Interviewer: The target is a HalD/BesD family halogenase from Nocardia: MTFLFSEATRSAVASEAIRLVDQSGIRRDLAVTETGGTPRRMRNVTRAQIVDRGSAIPLLYRSSAVVSALEQVTGERLFQCPYLPEQFVITRLEAAGDTHGWHWDDYSFALVWIAECPSPEEGGVVECVPDTIWDKRSPRIQQLLQEREVHRLEVGPGEVYLMRTNTTLHRVCPLRQGRRTIVNMAFATADDLSRKVSHETMDALWASGTE

The starting nanobody is: QVQLVESGGGLVQAGGSLRLSCAVSGRTSGIYIIGWFRQAPGKEREFVATIITVNDFPLYADSVKGRFTISRDTAKNMVFLQMNSLKIEDTALYYCAVEAGDFVFFGDKPSQYDYWGQGTQVTVSS

Structure prediction before any mutation:
């Protein structure tokens, strides 16, 4: 996806993400029951904070040209995520052991912008298992990892990728050194809009900070 | 289970044109992206162009945008790279590659491609 966007656009997103997480980020250090207790150890900037103090990230998320390009790539009609807190967020790993543990997203697609990241030897590598289904009552992540091939995604600073995140089990490996800052933009399909989605995990991660 | 054979390479003067072809055979169902990469001596393999099979949607590296065109003939299982206004820096071994999975899309990373051809040499002379 990197070459769908100019270097100026990717630099603007990266600079805004780093500025906002430096100014406004809140630690989220917890385990998520719906993923079998996998860890979250990270700093987050909420959608509300990004809207309040950002410009490039909300503008790109609402861009009809961006949505049209993603529709061409996926072959599906895409919509803004109907759950506002998930539409766009910033996440930073900043300390040794920081991680976004094994999980699925509630909605079908995530457009992910790498604002900064360490080398693969320094941790923060994206790993995934495609063609998996999230059973929030019995996620069976350890069984899936024993039975399935784990794909390792090599991403660098300024890169952009699109992932099918509701059917791809994924994580960011624990950080050893450096920092990893990303913007996550969530998009829904028509099927996503027609199904009942609970948001307990996202409510724990993104909606709280003042509560 | 996918085989890729590139052809159409050769020697050409700067400002000239070449058309590369990639014949795709074997188990071709479920191929999501088909890409062209190139490698010059002493350099890393670099992205040139990709075509997304769902809508024949093309993506180009900035260095070739406006000069190169990727296209596909689905009936013949062929992918083409039309290279116009060739420069000396376009000299490289050109590879065709495919990825079957649609769970993640970069388009520009060699590690994302499951199957590779042997390559065809393009040499641009002054």
């Amino acid at each position: 996806m990197t070459f769908l966007f100019s270097e100026a656009t990717r630099s603007a997103v990266a600079s805004e993400a780093i500025r906002l997480v430096d100014q406004s980020g809140i630690r989220r250090d917890l385990a998520v029951t719906e993923t079998g207790g996998t860890p979250r150890r990270m700093r987050n900037v909420t959608r509300a904070q990004i809207v309040d103090r950002g410009s490039a990230i909300p503008l790109l998320y609402r861009s009809s040209a961006v949505v049209s390009a993603l529709e061409q790539v996926t072959g599906e009609r895409l919509f803004q995520c109907p759950y506002l807190p998930e539409q766009f967020v910033i996440t930073r790993l900043e300390a040794a052991g920081d991680t976004h543990g094994w999980h699925w997203d509630d909605y079908s697609f995530a457009l992910v912008w790498i604002a900064e990241c360490p080398s693969p030897e320094e941790g923060g590598v994206v790993e995934c298992v495609p063609d998996t289904i999230w059973d929030k009552r019995s996620p069976r992540i350890q069984q899936l990892l024993q039975e399935r091939e784990v794909h390792r995604l090599e991403v660098g600073p300024g890169e952009v990728y699109l992932m099918r995140t509701n059917t791809t089990l994924h994580r960011v490996c624990p950080l050893r050194q450096g920092r990893r800052t990303i913007v996550n933009m969530a998009f829904a399909t028509a099927d996503d809009l027609s199904r009942k989605v609970s948001h307990e995990t996202m409510d724990a991660l993104w909606a709280s900070g003042t509560e | 289970q996918v085989q890729l054979v590139e052809s159409g390479g050769g020697l050409v003067q700067a400002g000239g044109s070449l058309r590369l072809s990639c014949a795709v055979s074997g188990r071709t169902s479920g191929i999501y992206i088909i890409g062209w990469f190139r490698q010059a001596p002493g350099k890393e393999r670099e992205f040139v162009a990709t075509i997304i099979t769902v809508n024949d949607f093309p993506l180009y590296a900035d260095s070739v945008k406006g000069r190169f065109t990727i296209s596909r003939d689905t009936a013949k299982n062929m992918v083409f790279l039309q290279m116009n206004s060739l420069k000396i820096e376009d000299t490289a071994l050109y590879y065709c590659a495919v990825e079957a999975g649609d769970f993640v899309f970069f388009g520009d990373k060699p590690s994302q491609y499951d199957y590779w051809g042997q390559g065809t040499q393009v040499t641009v002379s002054s």

Designer: None of these binders has been made or tested; structures and binding effects alike are predictions.

Interviewer: Numbering each chain sequentially, the first mutant changes binder Ile33 to Ala, Phe103 to Trp and Gly107 to Leu. Only Phe103 has steady contacts, with target Cys128, Pro130, His151 and Arg164. What happens?

Designer: Predicted affinity is much higher, and all three edits carry forward. Trp103 adds target Thr168, while Leu107 grazes target Met1. The larger ring may fill its site better, though the credit cannot be separated.

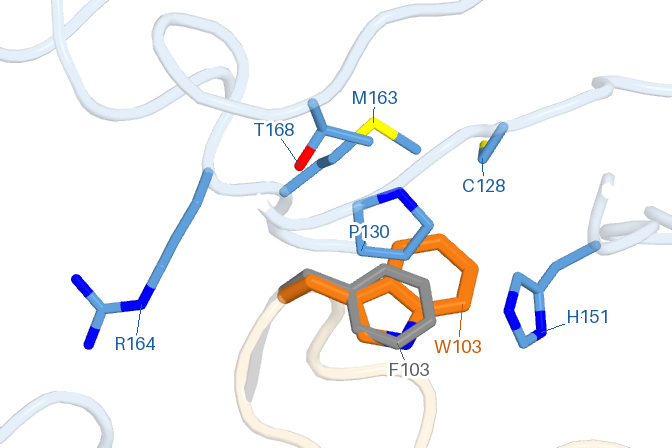
Phe103 to Trp, with the old side chain gray, the new orange, and target residues including Pro130 and Thr168 blue. Only one of the repeated predictions is pictured each time, with dashes for its possible hydrogen bonds; the text goes by what most predictions agree on, which may be fewer bonds.

Interviewer: What about Leu59 to Asp, Leu107 to Ser and Asp108 to His? The old residues touch the target's first four, Met1 through Leu4.

Designer: Predicted affinity is far lower, with no reliable binding arrangement. Placing a charge beside the target's hydrophobic Leu4 may be costly.

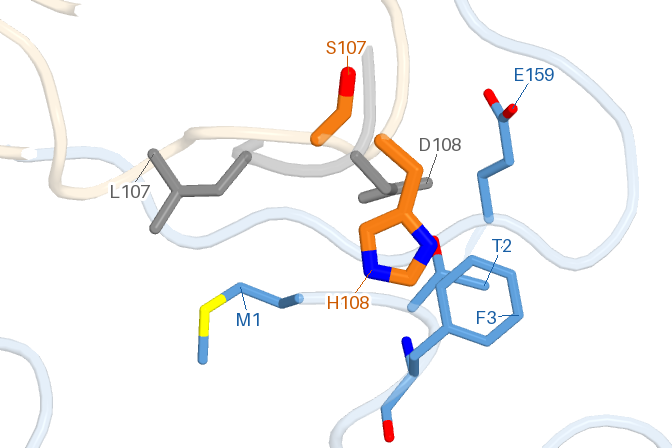
Asp108 to His and Leu107 to Ser, overlaid on the earlier pose near target Met1 and Phe3.

Interviewer: And Tyr32 to Arg, Asp102 to Glu and Lys109 to Ile? Tyr32 hydrogen-bonds to target Val73; the others form salt bridges with target Arg164 and Glu159, respectively.

Designer: This mutant has much lower predicted affinity and cannot be placed confidently. Isoleucine cannot replace lysine's salt bridge, which may contribute.

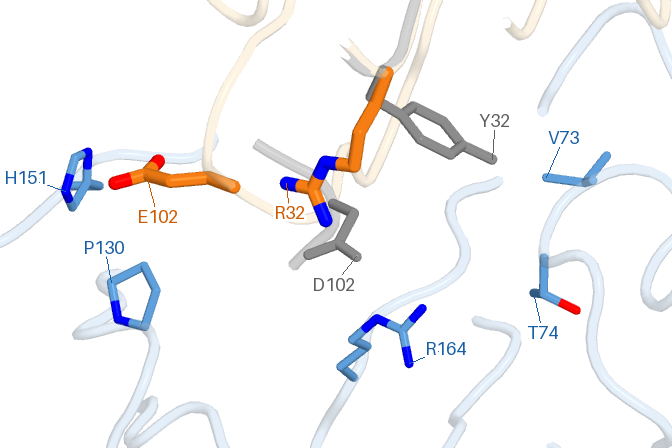
Asp102 to Glu and Tyr32 to Arg, overlaid on the earlier pose near target Arg164 and Val73.

Interviewer: Next come Phe105 to Val, Phe106 to Leu and Asp108 to Asn. The rings cover a target patch including Val73, Val155 and Leu162. Asp108 hydrogen-bonds to target Met1 and Thr2, close to Glu159.

Designer: Predicted affinity is higher, making this the best design so far. The smaller side chains touch fewer residues, but Leu106 gains a backbone hydrogen bond with target Met1, and binder Ser111 bonds to target Glu154. Neutral Asn108 plausibly relieves repulsion from target Glu159.

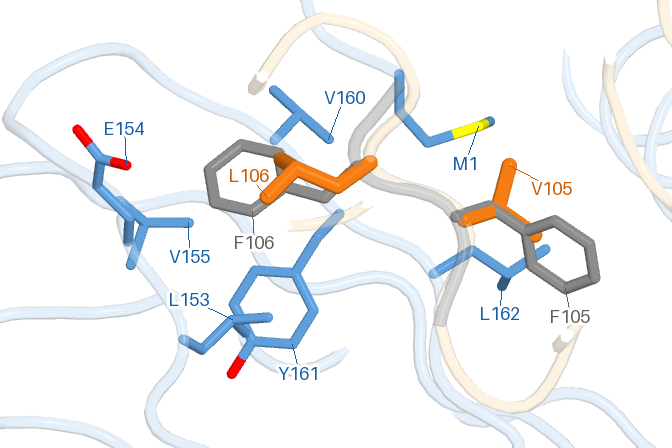
Phe105 to Val and Phe106 to Leu beside target Met1, Val155 and Leu162.

Interviewer: How about Phe57 to His, Leu59 to Ser and Ser111 to Thr? The first two together cover target Phe3, Leu4, Gln72 and Val73; Ser111 has that new bond.

Designer: Affinity is predicted to be lower. Neither His57 nor Ser59 reaches target Leu4, and Thr111 only brushes target Glu154. Lost hydrophobic cover and the missing bond could both matter.

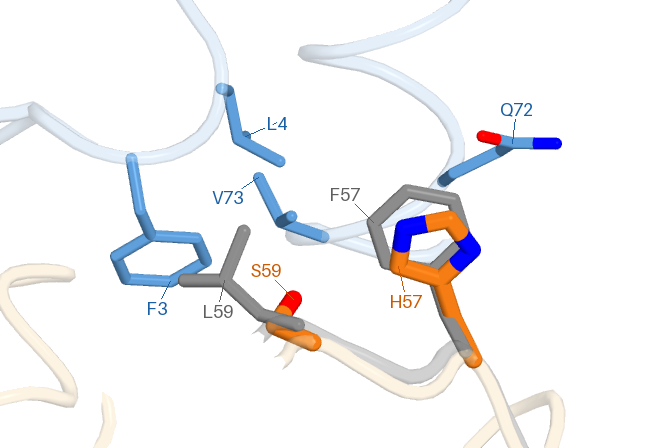
Phe57 to His and Leu59 to Ser beside target Phe3, Leu4 and Gln72.

Interviewer: Consider Ile52 to Thr, Leu59 to Phe and Asn108 to Ser. Ile52 rests on target Val73, Leu59 on target Phe3 and Leu4, and Asn108 on that same Phe3.

Designer: The result is lower predicted affinity. Thr52 loses target Val73, Phe59 trades target Phe3 for Val73, and Ser108 keeps its contact. Threonine may be too small and polar here.

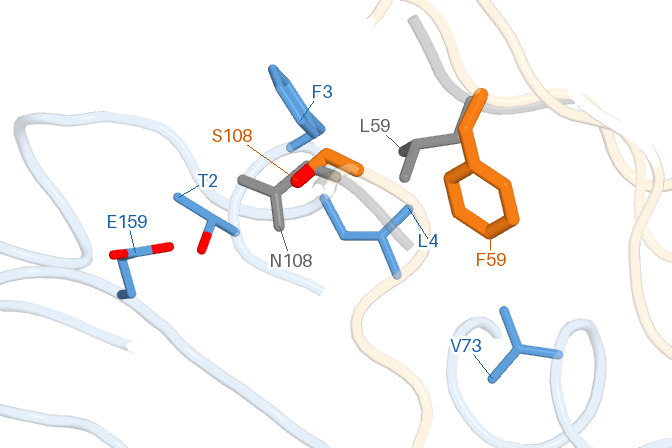
Leu59 to Phe and Asn108 to Ser beside target Phe3, Leu4 and Val73.

Interviewer: What of Ile31 to Asn, Val104 to Leu and Val105 to Phe? Ile31 has no steady partner. Val104 touches target Leu153, Tyr161 and Met163, and Val105 touches target Met1, Val73 and Leu162.

Designer: Predicted affinity comes out higher, and this becomes the best design so far. Asn31 hydrogen-bonds to the target's Val73 backbone as binder Tyr32 lets go. Phe105 adds target Thr74, while Leu104 loses target Met163. The restored ring may pack better, so Val105 need not have helped earlier.

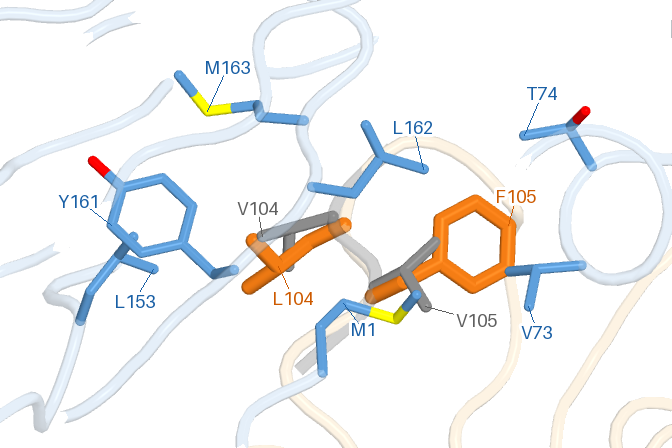
Val105 to Phe and Val104 to Leu beside target Thr74, Leu153 and Leu162.

Interviewer: Then Asn31 to Asp, Asn55 to Tyr and Leu106 to Tyr? These currently bond to the target backbone at Val73, Gln72 and Met1, respectively.

Designer: Predicted affinity is much lower, and no dependable complex emerges. Aspartate's side chain cannot donate a hydrogen bond as asparagine's can, and the tyrosines may crowd the interface.

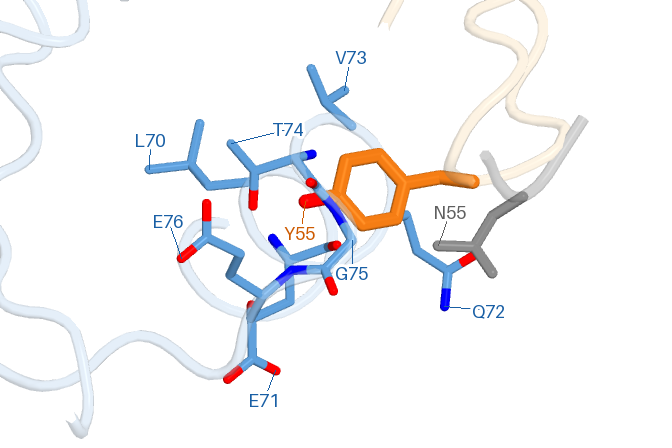
Asn55 to Tyr, overlaid on the earlier pose near target Gln72 and Val73.

Interviewer: Take Glu99 to Asp, Trp103 to Phe and Leu104 to Val. Glu99 has no steady contact, Trp103 fills the site around target Pro130, and Leu104 meets target Leu153 and Tyr161.

Designer: That gives far lower predicted affinity. Phe103 loses target Leu153, Met163 and Thr168, and Val104 swaps target Tyr161 for Met163. Shrinking both neighbors probably leaves this surface underfilled.

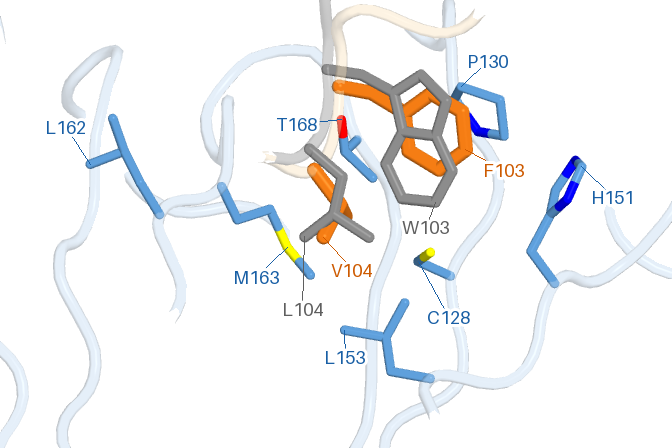
Trp103 to Phe and Leu104 to Val beside target Leu153, Met163 and Thr168.

Interviewer: What follows from Asp102 to Gly, Leu106 to Trp and Gln112 to Arg? Asp102 pairs with target Arg164, Leu106 lies against target Val155 and Tyr161, and Gln112 skims target Arg152 through Glu154.

Designer: Expected affinity is much lower. Trp106 touches more residues but loses the backbone bond to target Met1, Gly102 forms no salt bridge, and Arg112 finds no partner. The extra packing apparently cannot compensate.

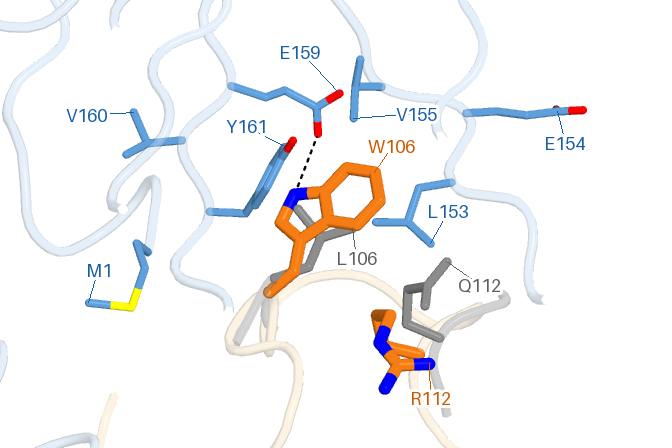
Leu106 to Trp and Gln112 to Arg beside target Met1, Leu153 and Glu159.

Interviewer: And Phe57 to Leu, Leu107 to Ile and Ser111 to Arg? Their target contacts include Leu4, a light touch on Met1, and Glu154, respectively.

Designer: Predicted affinity is far lower. Leu57 misses target Leu4, Ile107 loses its touch, and hydrogen bonds to target Glu154, Met1 and, from binder Asn31, Val73 disappear. Position 57 may need the phenyl ring's hydrophobic reach.

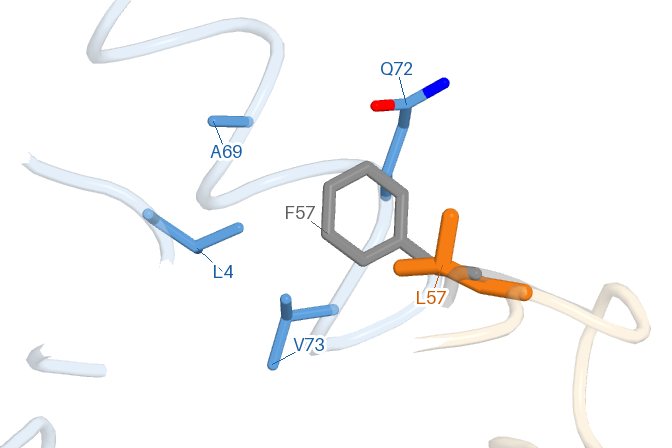
Phe57 to Leu beside target Leu4, Gln72 and Val73.

Interviewer: How do Ile52 to Leu, Phe105 to Ile and Gln112 to Arg fare? The first two share target Val73, Phe105 also reaches target Thr74, and Gln112 brushes the stretch around target Leu153.

Designer: Together they leave predicted affinity much lower. Leu52 keeps its contact, but Ile105 loses target Thr74, Arg112 touches nothing steadily, and binder Asn31 and Asp102 each lose a hydrogen bond. The loops may sit less snugly.

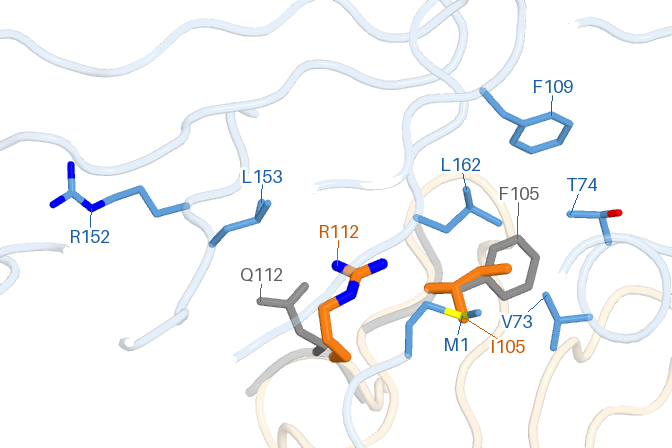
Phe105 to Ile and Gln112 to Arg beside target Thr74, Arg152 and Leu162.

Interviewer: Now Val54 to Thr, Leu59 to Val and Phe105 to Tyr. Their target partners include Gly75, Leu4 and Leu162, respectively.

Designer: Modelled affinity is far lower. Thr54 loses its contact, while Val59 keeps its own. Tyr105 hydrogen-bonds to target Arg164, but binder Asp102 loses its salt bridge there, so the hydroxyl may compete for the arginine.

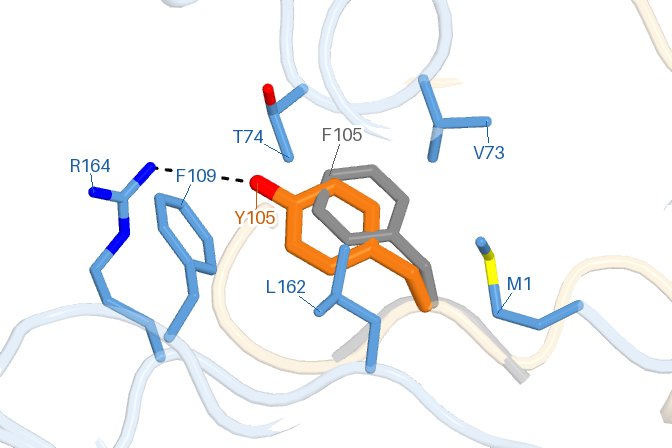
Phe105 to Tyr beside target Val73, Leu162 and Arg164.

Interviewer: What about Phe105 to Asp, Leu106 to Phe and Leu107 to Ile? All three touch target Met1, and Phe105 also rests against target Val73, Thr74 and Leu162.

Designer: Predicted affinity is much lower, and the binder's placement is uncertain. Burying aspartate's charge in a largely hydrophobic site is a likely cause.

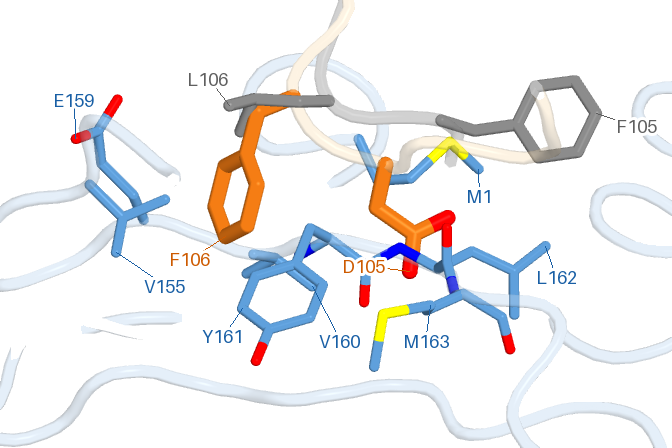
Phe105 to Asp and Leu106 to Phe, overlaid on the earlier pose near target Met1, Tyr161 and Leu162.

Interviewer: Suppose Asn55 to Glu, Asp102 to Phe and Trp103 to Phe. Asn55 bonds to target Gln72, Asp102 pairs with target Arg164, and Trp103 reaches target Leu153, Met163 and Thr168.

Designer: Affinity is predicted to be far lower. The hydrogen bond, the salt bridge and those three ring contacts all go, and each loss could contribute.

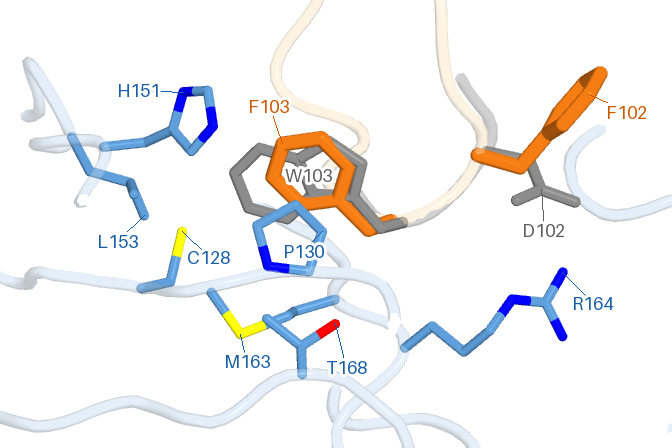
Trp103 to Phe and Asp102 to Phe beside target Pro130, Arg164 and Thr168.

Interviewer: And Asn55 to Gln, Leu59 to Tyr and Gln112 to Trp? The originals bond to target Gln72, touch target Leu4 and skim target Leu153, respectively.

Designer: Here predicted affinity is much lower. Tyr59 adds target Phe3 and Val73, but binder Phe57 loses target Leu4 and Val73, suggesting that the new ring displaces it. Gln55 lacks the hydrogen bond, and Trp112 finds no partner.

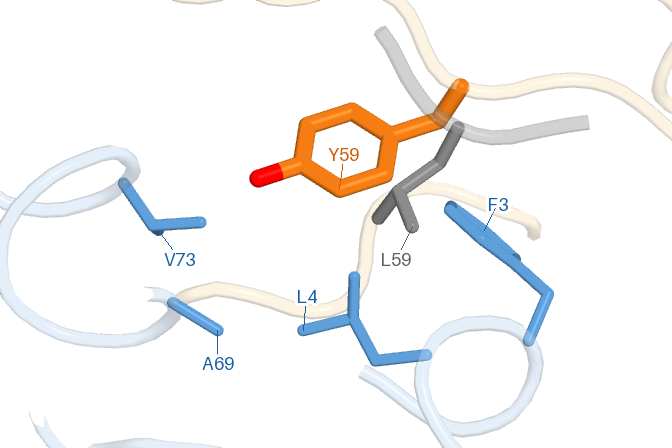
Leu59 to Tyr beside target Phe3, Leu4 and Val73.

Interviewer: What happens with Trp103 to Phe, Leu104 to Val and Gln112 to Gly? All three meet target Leu153, Gln112 only lightly.

Designer: The mutant's predicted affinity is far lower. Phe103 loses target Leu153 and Met163, Val104 trades target Tyr161 for Met163, and Gly112 makes no steady contact. Underfilling again seems likely.

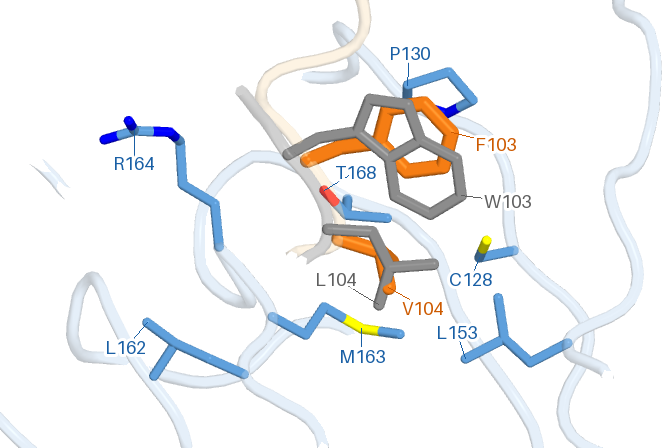
Trp103 to Phe and Leu104 to Val beside target Pro130, Leu153 and Met163.

Interviewer: Which design is best overall?

Designer: The seventh mutant, with a confidently modelled interface and much higher predicted affinity than the start. It carries Ile31 to Asn, Ile33 to Ala, Phe103 to Trp, Val104 to Leu, Phe106 to Leu, Gly107 to Leu and Asp108 to Asn.

Its sequence is: QVQLVESGGGLVQAGGSLRLSCAVSGRTSGNYAIGWFRQAPGKEREFVATIITVNDFPLYADSVKGRFTISRDTAKNMVFLQMNSLKIEDTALYYCAVEAGDWLFLLNKPSQYDYWGQGTQVTVSS

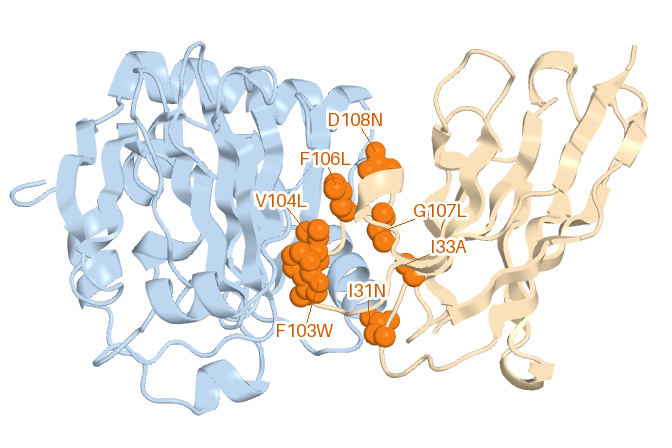
The final complex, with the target pale blue, the binder pale orange and side chains differing from the start as orange spheres.

Interviewer: What does this target want from a binder?

Designer: Edits come in threes, so individual preferences are inferences. The predictions favor a hydrophobic CDR3 run of Trp103, Leu104, Phe105 and Leu106, held by backbone hydrogen bonds to target Arg164, Leu162 and Met1. In CDR2, they favor hydrophobic Ile52, Phe57 and Leu59 over target Leu4 and Val73.

Around these, they favor binder Asp102 and Lys109 opposite target Arg164 and Glu159, neutral Asn108 on the binder beside that glutamate, and short hydrogen-bonding side chains at binder positions 31, 55 and 111. They disfavor shrinking 103 and 104 together, charge or hydroxyls at 105, rings or polar groups at 59, and extra bulk that costs existing hydrogen bonds or salt bridges.